The surface this nanobody covers is mostly helical, with exposed tryptophans and leucines among histidines, threonines and charged side chains. It belongs to a DUF2605 domain-containing protein from an unclassified Planktothrix, and the sequence used may be one domain of that protein.

The target: MDSNWFQRSRHLLETEEISFLTQPQQFDLLNRITQAQQKVIATKTLFHATGGQVGIEMTVLIPWHKLLTECWQVSTRFRTEQANQVKN

The starting nanobody: QVQLQESGGGLVAAGGSLRLSCAASGNTSSIIIIGWYRQAPGKERELVASIYHDGYLWYADSVKGRFTISRDNAKNTVYLAMASLKPEDTAVYYCAAGVDDDDDDDDDDYGFNDYWGQGTQVTVSS

Predicted structure:
């Protein structure tokens, strides 16, 4: 599962002000990423503990994919806005 | 490194259909998510639809039920089937891929490393 993508998204949100997000929106996204990482770890632990008998249900996966898509949109727009900034 | 090439844009009457294609080449095994953005004049670029490497599909609310994204892994090609087109769908459509590519040295990268096509124009006439 894509733990590096959550980690990179957390890094962006922890180090930069995202101009197109309000501070509450940015904090909310960061919290949801942190919680999602914890759930990924717990799900992997359960999968290993059951010898692979427990499949990952779509209801567990859908919030992760939606969150990763949000992260992709934020990072993409952030990079686009940096590229468009006029050198002062 | 990934290269993306769009095709299939054009002029179509309202209510019509188009299918866009995005052919990927290069290090395509590193693609984690690939999808379609669009940008109308004077508007911000917005994600329209995407497909995750494990097959999960995402659609913007404005296109749900009208657009379908799909993938042909043998051809390394992603498609966007657009139906029931409206004048407000008029935009340049960009294929974009998010990759996890370690060739980009290090700590400066935030989120995904993004690759973009050059865009294909879709114009929906009323």
């Amino acid at each position: 599962m894509d733990s590096n993508w959550f980690q990179r998204s957390r890094h962006l949100l922890e180090t930069e002000e995202i101009s197109f997000l309000t501070q509450p929106q940015q904090f909310d996204l960061l919290n949801r990423i942190t919680q999602a990482q914890q759930k990924v770890i717990a799900t992997k632990t359960l999968f290993h503990a059951t010898g692979g008998q427990v499949g990952i249900e779509m209801t567990v996966l859908i919030p992760w994919h939606k969150l990763l898509t949000e992260c992709w949109q934020v990072s993409t727009r952030f990079r686009t806005e940096q590229a468009n900034q006029v050198k002062n | 490194q990934v290269q993306l090439q769009e095709s299939g844009g054009g002029l179509v009457a309202a209510g019509g259909s188009l299918r866009l294609s995005c052919a990927a080449s290069g290090n395509t095994s590193s693609i984690i998510i690939i999808g379609w953005y669009r940008q109308a004049p004077g508007k911000e670029r917005e994600l329209v639809a995407s497909i995750y490497h494990d097959g999960y599909l995402w659609y913007a609310d404005s296109v749900k039920g009208r657009f379908t994204i799909s993938r042909d892994n043998a051809k390394n090609t992603v498609y966007l089937a657009m139906a029931s087109l409206k004048p407000e769908d008029t935009a340049v459509y960009y294929c974009a891929a998010g990759v996890d590519d370690d060739d980009d040295d290090d700590d400066d990268d935030y989120g995904f490393n993004d690759y973009w096509g050059q865009g294909t124009q879709v114009t929906v006439s009323s």

The structures and binding effects described here are plausible, but all are computed and none is measured. Residues are numbered sequentially along each chain, without an antibody numbering scheme.

At the start, the binder's CDR1 loop rests on target W5 and W72, CDR2 gathers around target H65, and CDR3 reaches target residues from W5 to E16 and from W72 to R79. The binder's framework also lies against target W72, Q73 and T76. Each candidate is made from the best design so far, called the template, and compared with it.

## Two tyrosines

What happens when the binder takes Y56D and Y110H together? Computed binding goes down. In the template, Y56 of CDR2 lies against target I62 and H65, while Y110 of CDR3 touches target H11, L12 and F78 and hydrogen-bonds to E16. The candidate cannot be placed reliably on the target, so its contacts are unknown. Losing either large ring could be responsible.

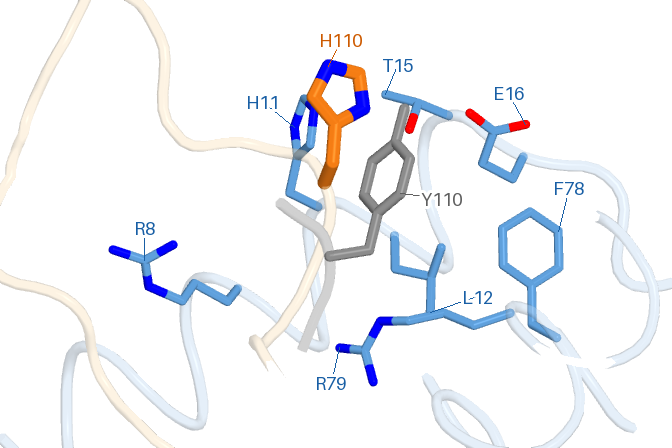
Y110H near target H11, L12, E16 and F78, with the old side chain gray, the new one orange and target residues blue. Each close-up shows one of several predicted models, with close polar atoms joined by dashes; a bond that most other predictions lack is treated as absent in the text.

## The CDR2 rings

How does CDR2 respond to Y52F with Y56T? The candidate scores about level with the template, which stays. F52 keeps the tyrosine's contacts with target H65 and L68, suggesting that the hydroxyl adds little. The smaller T56 still meets target H65 but no longer reaches I62.

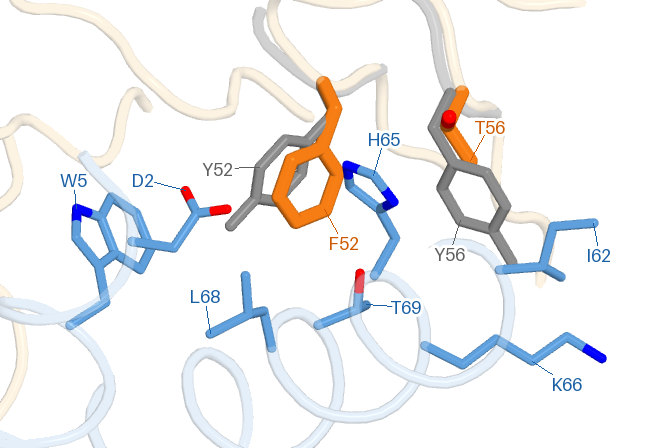
Y52F and Y56T beside target I62, H65 and L68.

## A longer acid in CDR3

Does D109E make a difference? Predicted binding is essentially unchanged, and the change is not kept. Both acids only graze target R8, so the extra carbon finds no new partner. Elsewhere, binder F112 loses its contact with target W72.

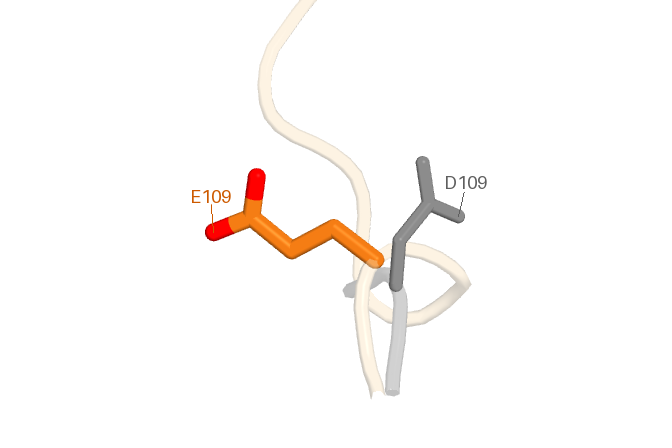
D109E, with no target residue close enough to be drawn.

## Small hydrophobic side chains

What about I32V in CDR1 with G98A in CDR3? Computed binding holds steady, and so does the template. Binder position 32 gives up its contact with target W5, while the new methyl group at 98 settles against target W72. A loss and a gain may cancel, or both may be unimportant.

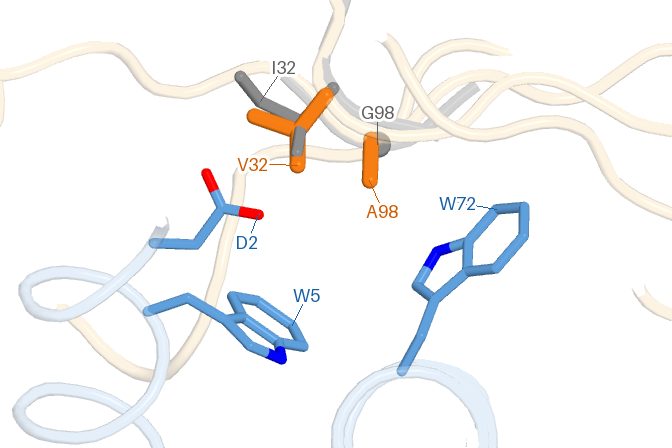
I32V and G98A with target D2, W5 and W72.

## Neighbours late in CDR3

Suppose the binder receives F112I and N113M: what follows? It is predicted to bind far more weakly, and no dependable bound structure emerges. In the template, F112 lies against target W5 and W72, with its backbone hydrogen-bonded to R79, whereas N113 only brushes target R8 and R79. Removing a ring that meets both tryptophans is the likelier cause, though the two changes are not separated.

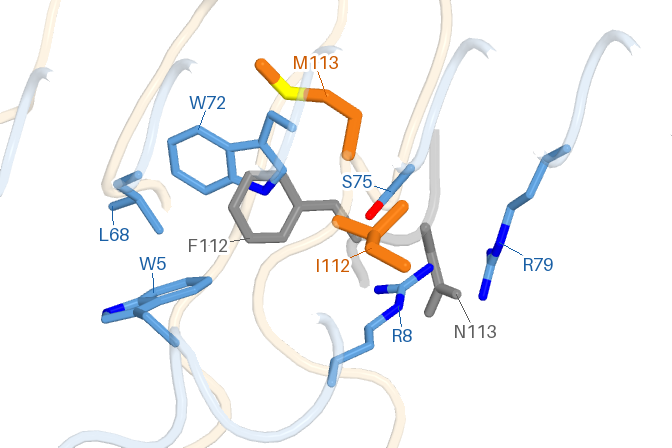
F112I and N113M among target W5, R8, W72 and R79.

## A longer acid in CDR2

How does D54E fare alone? It is about as likely to bind as the template, by the model, and is set aside. Binder D54 touches and hydrogen-bonds to target H65, while the longer glutamate hardly meets it. That hydrogen bond therefore seems dispensable.

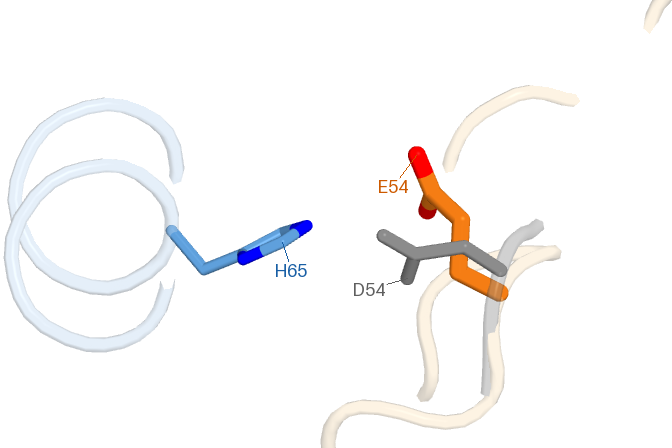
D54E next to target H65.

## Changes across two loops

What if Y52F and D54E are joined by D114T in CDR3? This is a better predicted binder, and all three changes enter the template. T114 gives up a salt bridge to target R79, but keeps the hydrogen bonds to W72 and T76 and adds packing against T76, as suits a side chain with both hydroxyl and methyl groups. F52 now also reaches target W5, E54 sits near the like charge of target D2, and binder Y37 loses touch with target T76.

D114T is the only change not seen before, which makes it a tempting explanation, but the gain may need the combination.

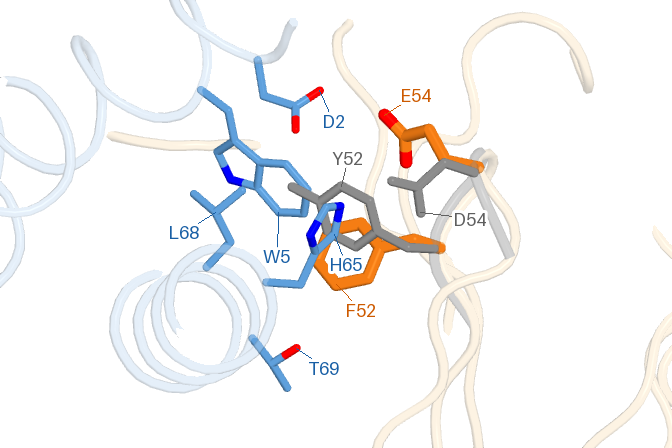
Y52F and D54E near target D2, W5, H65 and L68.

## An amide and a proline

Does it matter if D108N and D109P remove two charges from CDR3? Computed binding hardly moves, and the template stands. N108 rests against target R79 and hydrogen-bonds to it, while P109 only skims target R8. Binder E54 moves away from target D2, and binder Y110 loses contact with target T15. A new hydrogen bond need not mean a net gain.

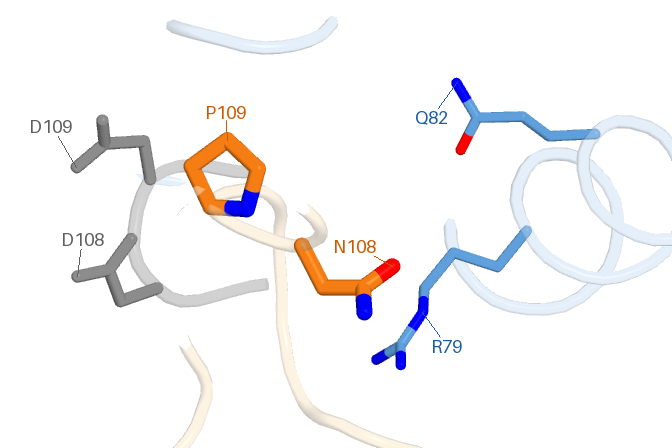
D108N and D109P near target R79 and Q82, with the old binder laid onto the new pose.

## A lysine and an amide

And if the same pair becomes D108K and D109N? This candidate scores alongside the template and is not adopted. K108 forms a salt bridge with target E16, N109 hydrogen-bonds to target R8, and the backbone of binder F112 bonds to target S75. These gains do not explain the flat result, though exposed polar groups often give up equally good bonds to water.

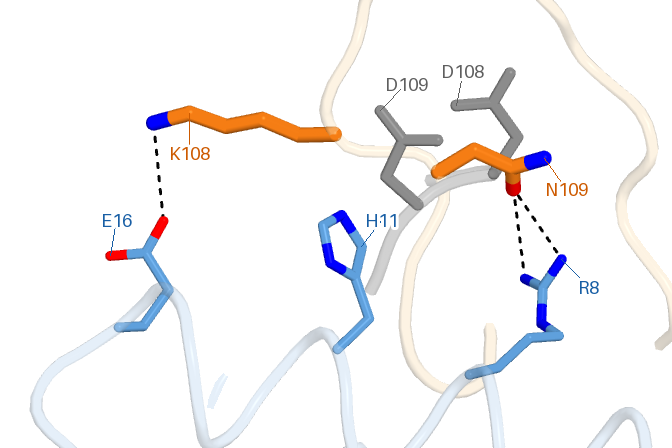
D108K and D109N with target R8, H11 and E16.

## Glycine in CDR1

What does I32G, which removes a whole side chain, do to the binder? Computed binding goes up, and G32 joins the template. Position 32 nearly loses contact with target W5, but other contacts appear: binder Y37 returns to target T76, and the backbones of binder G111 and F112 hydrogen-bond to target R8 and S75, respectively. Less bulk or more backbone freedom in CDR1 may let the rest of the interface settle closer.

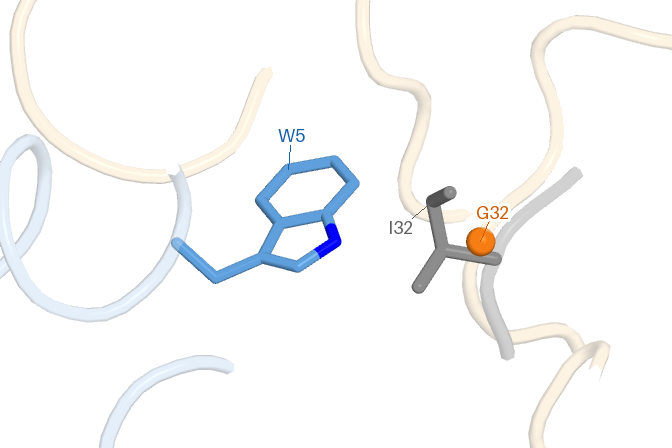
I32G beside target W5.

## Positions 32 and 110

Where do G32V and Y110N lead? They give a poorer predicted binder. V32 regains contact with target W5, while binder Y37 leaves target T76. N110 still touches target L12, keeps the backbone bond to R79 and hydrogen-bonds to H11, but it lacks the tyrosine's reach to target E16. Renewed bulk at 32 and the missing ring at 110 are both plausible costs.

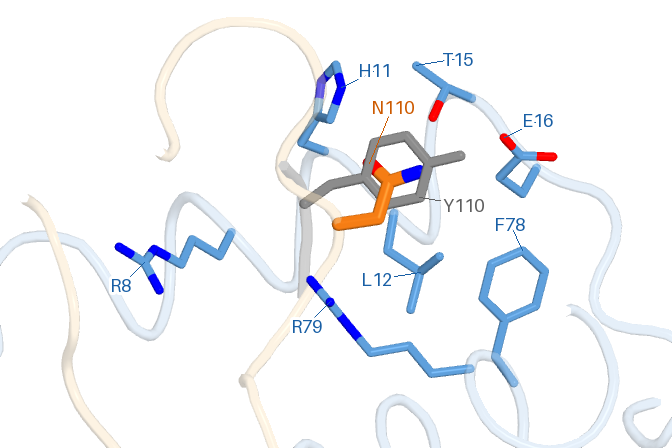
Y110N among target H11, L12, E16 and R79.

## An acid at position 52

How does the binder fare with F52D in CDR2? It is less likely to bind, by the model. Aspartate still meets target H65 but loses L68, and new contacts from binder I33 and S50 to target T69, and from binder F112 to target L68, do not compensate. A likely reason is the cost of placing a charge where a ring lay beside a leucine.

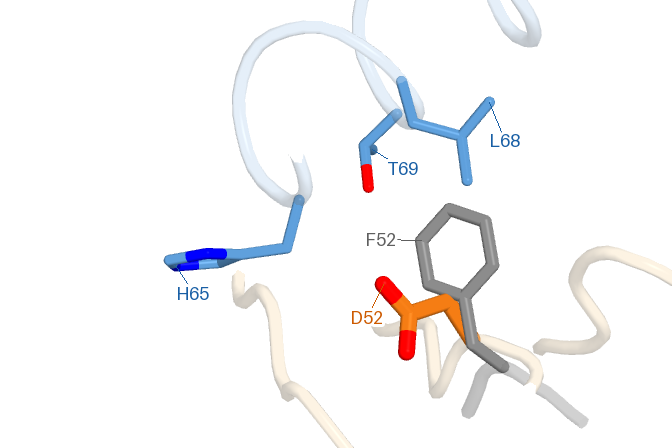
F52D with target H65, L68 and T69.

## Aliphatic side chains in CDR3

What comes of F112L together with T114V? The candidate scores below the template. F112 fits against target W5, C71, W72 and S75, and of these leucine retains only W5. V114 resembles threonine in shape and still touches target T76, but has no hydroxyl, and the hydrogen bonds to W72 and T76 disappear. Binder G111 also loses a backbone bond to target R8. Either change could account for the drop.

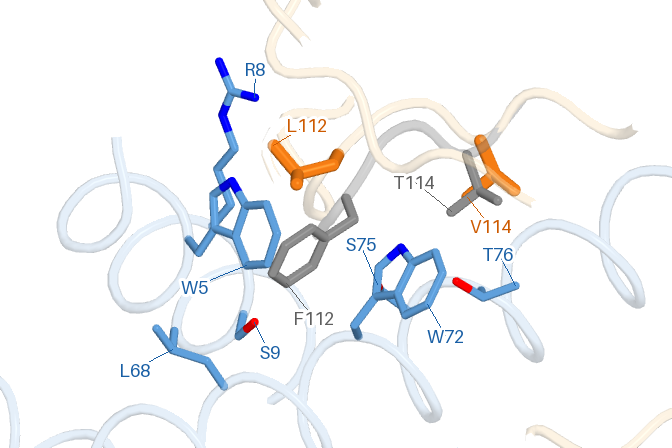
F112L and T114V near target W5, W72, S75 and T76.

## A side chain at position 111

What is the effect of G111D, close to two target arginines? Computed binding falls. The glycine's backbone hydrogen-bonds to the backbone of target R8, whereas the aspartate only brushes R8 and R79 and forms no salt bridge. CDR3 probably needs glycine's small size or flexibility to approach this closely.

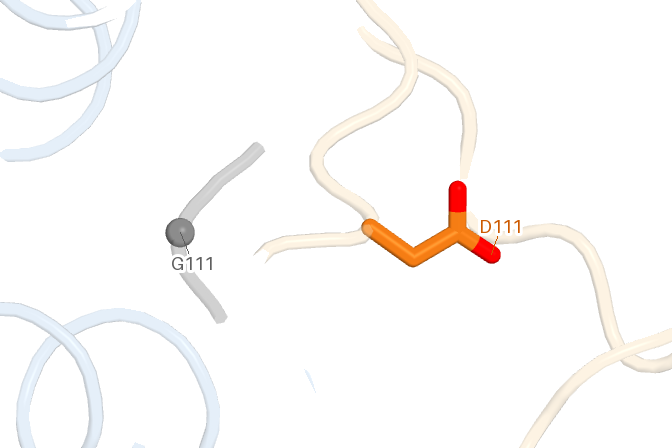
G111D, with the old binder laid onto the new pose and no target residue near enough to be drawn.

## Small polar side chains in CDR2

What happens when F52N and Y56T replace two rings at once? The candidate is predicted to bind more tightly and becomes the template. N52 and the backbone of T56 both hydrogen-bond to target H65, and T56 touches target I62. Binder I33 gains contacts with target H65, L68 and T69, although binder Y37 leaves target T76.

Like aspartate, asparagine at 52 misses target L68, which supports the idea that charge was the earlier problem. With T56 arriving too, however, neither change can take sole credit.

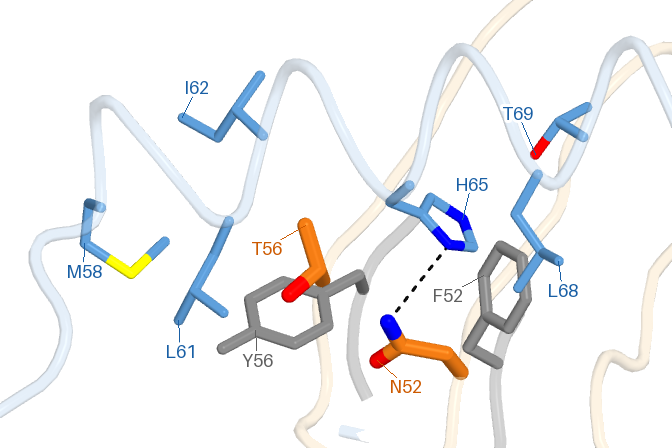
F52N and Y56T beside target I62, H65, L68 and T69.

## Positions 52 and 109

How does N52F perform alongside D109E? The pair is predicted to bind more weakly than the template. F52 lies against target W5, H65 and L68 but cannot make asparagine's hydrogen bond, and binder I33 shifts from target H65, L68 and T69 to W5. Meanwhile, the E109 backbone bonds to target H11, and binder T56 gains a bond to target H65. With both gains and losses, the contacts give no clear explanation.

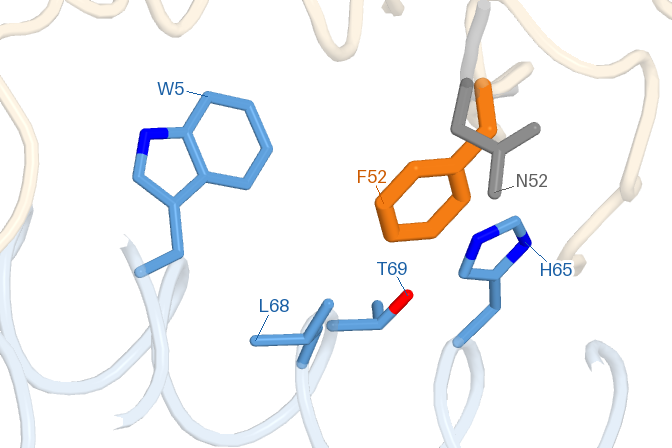
N52F with target W5, H65, L68 and T69.

## Positions 52 and 98

And what if N52F comes with G98A instead? This candidate scores above the template, and both changes are kept. F52 covers target H65 and L68, and binder I33 shifts as before. A98 now presses against target W5 and W72, which glycine scarcely reached, and binder Y37 touches and hydrogen-bonds to target T76.

Since this candidate and the previous one share N52F, their difference lies in having A98, avoiding E109, or both. A methyl group filling space by the tryptophans is a reasonable inference, though G98A brought no gain when paired with I32V.

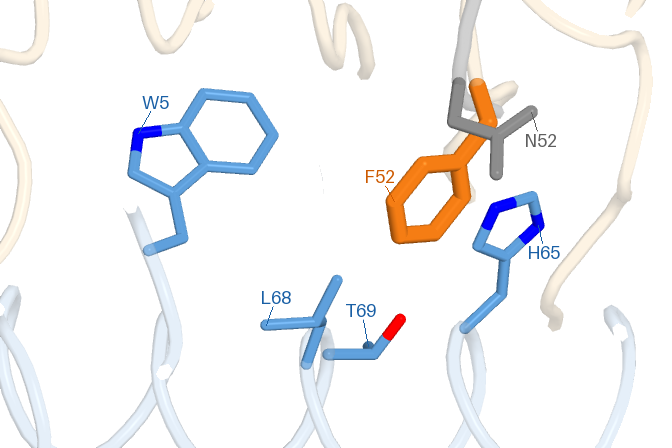
N52F shown against target W5, H65, L68 and T69.

## What the target asks of a binder

That last candidate is the best overall. It carries I32G, Y52F, D54E, Y56T, G98A and D114T, has a confidently modelled interface, and is a far better predicted binder than the start.

Its sequence: QVQLQESGGGLVAAGGSLRLSCAASGNTSSIGIIGWYRQAPGKERELVASIFHEGTLWYADSVKGRFTISRDNAKNTVYLAMASLKPEDTAVYYCAAAVDDDDDDDDDDYGFNTYWGQGTQVTVSS

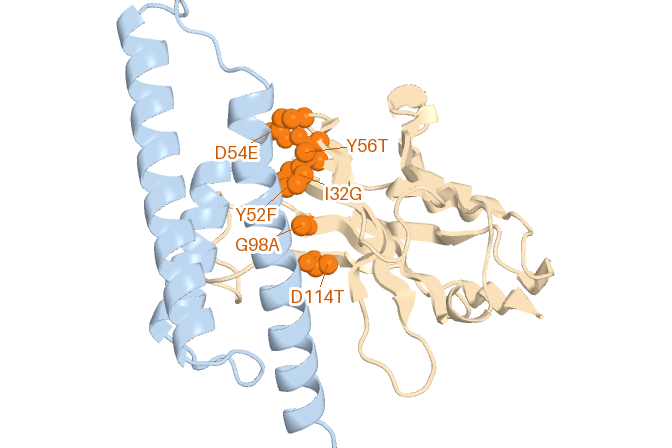
The whole final complex, with the target pale blue, the binder pale orange and side chains that differ from the start as orange spheres.

The predictions favor a close hydrophobic fit around target W5 and W72, supplied by an aromatic F112 together with I33, A96 and A98 of the binder. They favor glycine at binder position 32, and at 111, where the backbone meets target R8. Binder Y110 spans target H11, L12, E16 and F78, and T114 offers a hydroxyl to target W72. Binder Y37, L47, W58 and W116 complete the cover from target T69 to T76, though no candidate varies them.

Around target H65, the favored designs have an uncharged residue at binder position 52, phenylalanine or asparagine depending on the other changes, and threonine suffices at 56. Either acid is tolerated at 54, and extra polar contacts from 108 and 109 bring no clear predicted benefit.

The predictions argue against aspartate at binder positions 52 and 111. They also caution against replacing Y110 or F112, since computed binding drops in every candidate that does so, although each of those carries a second change.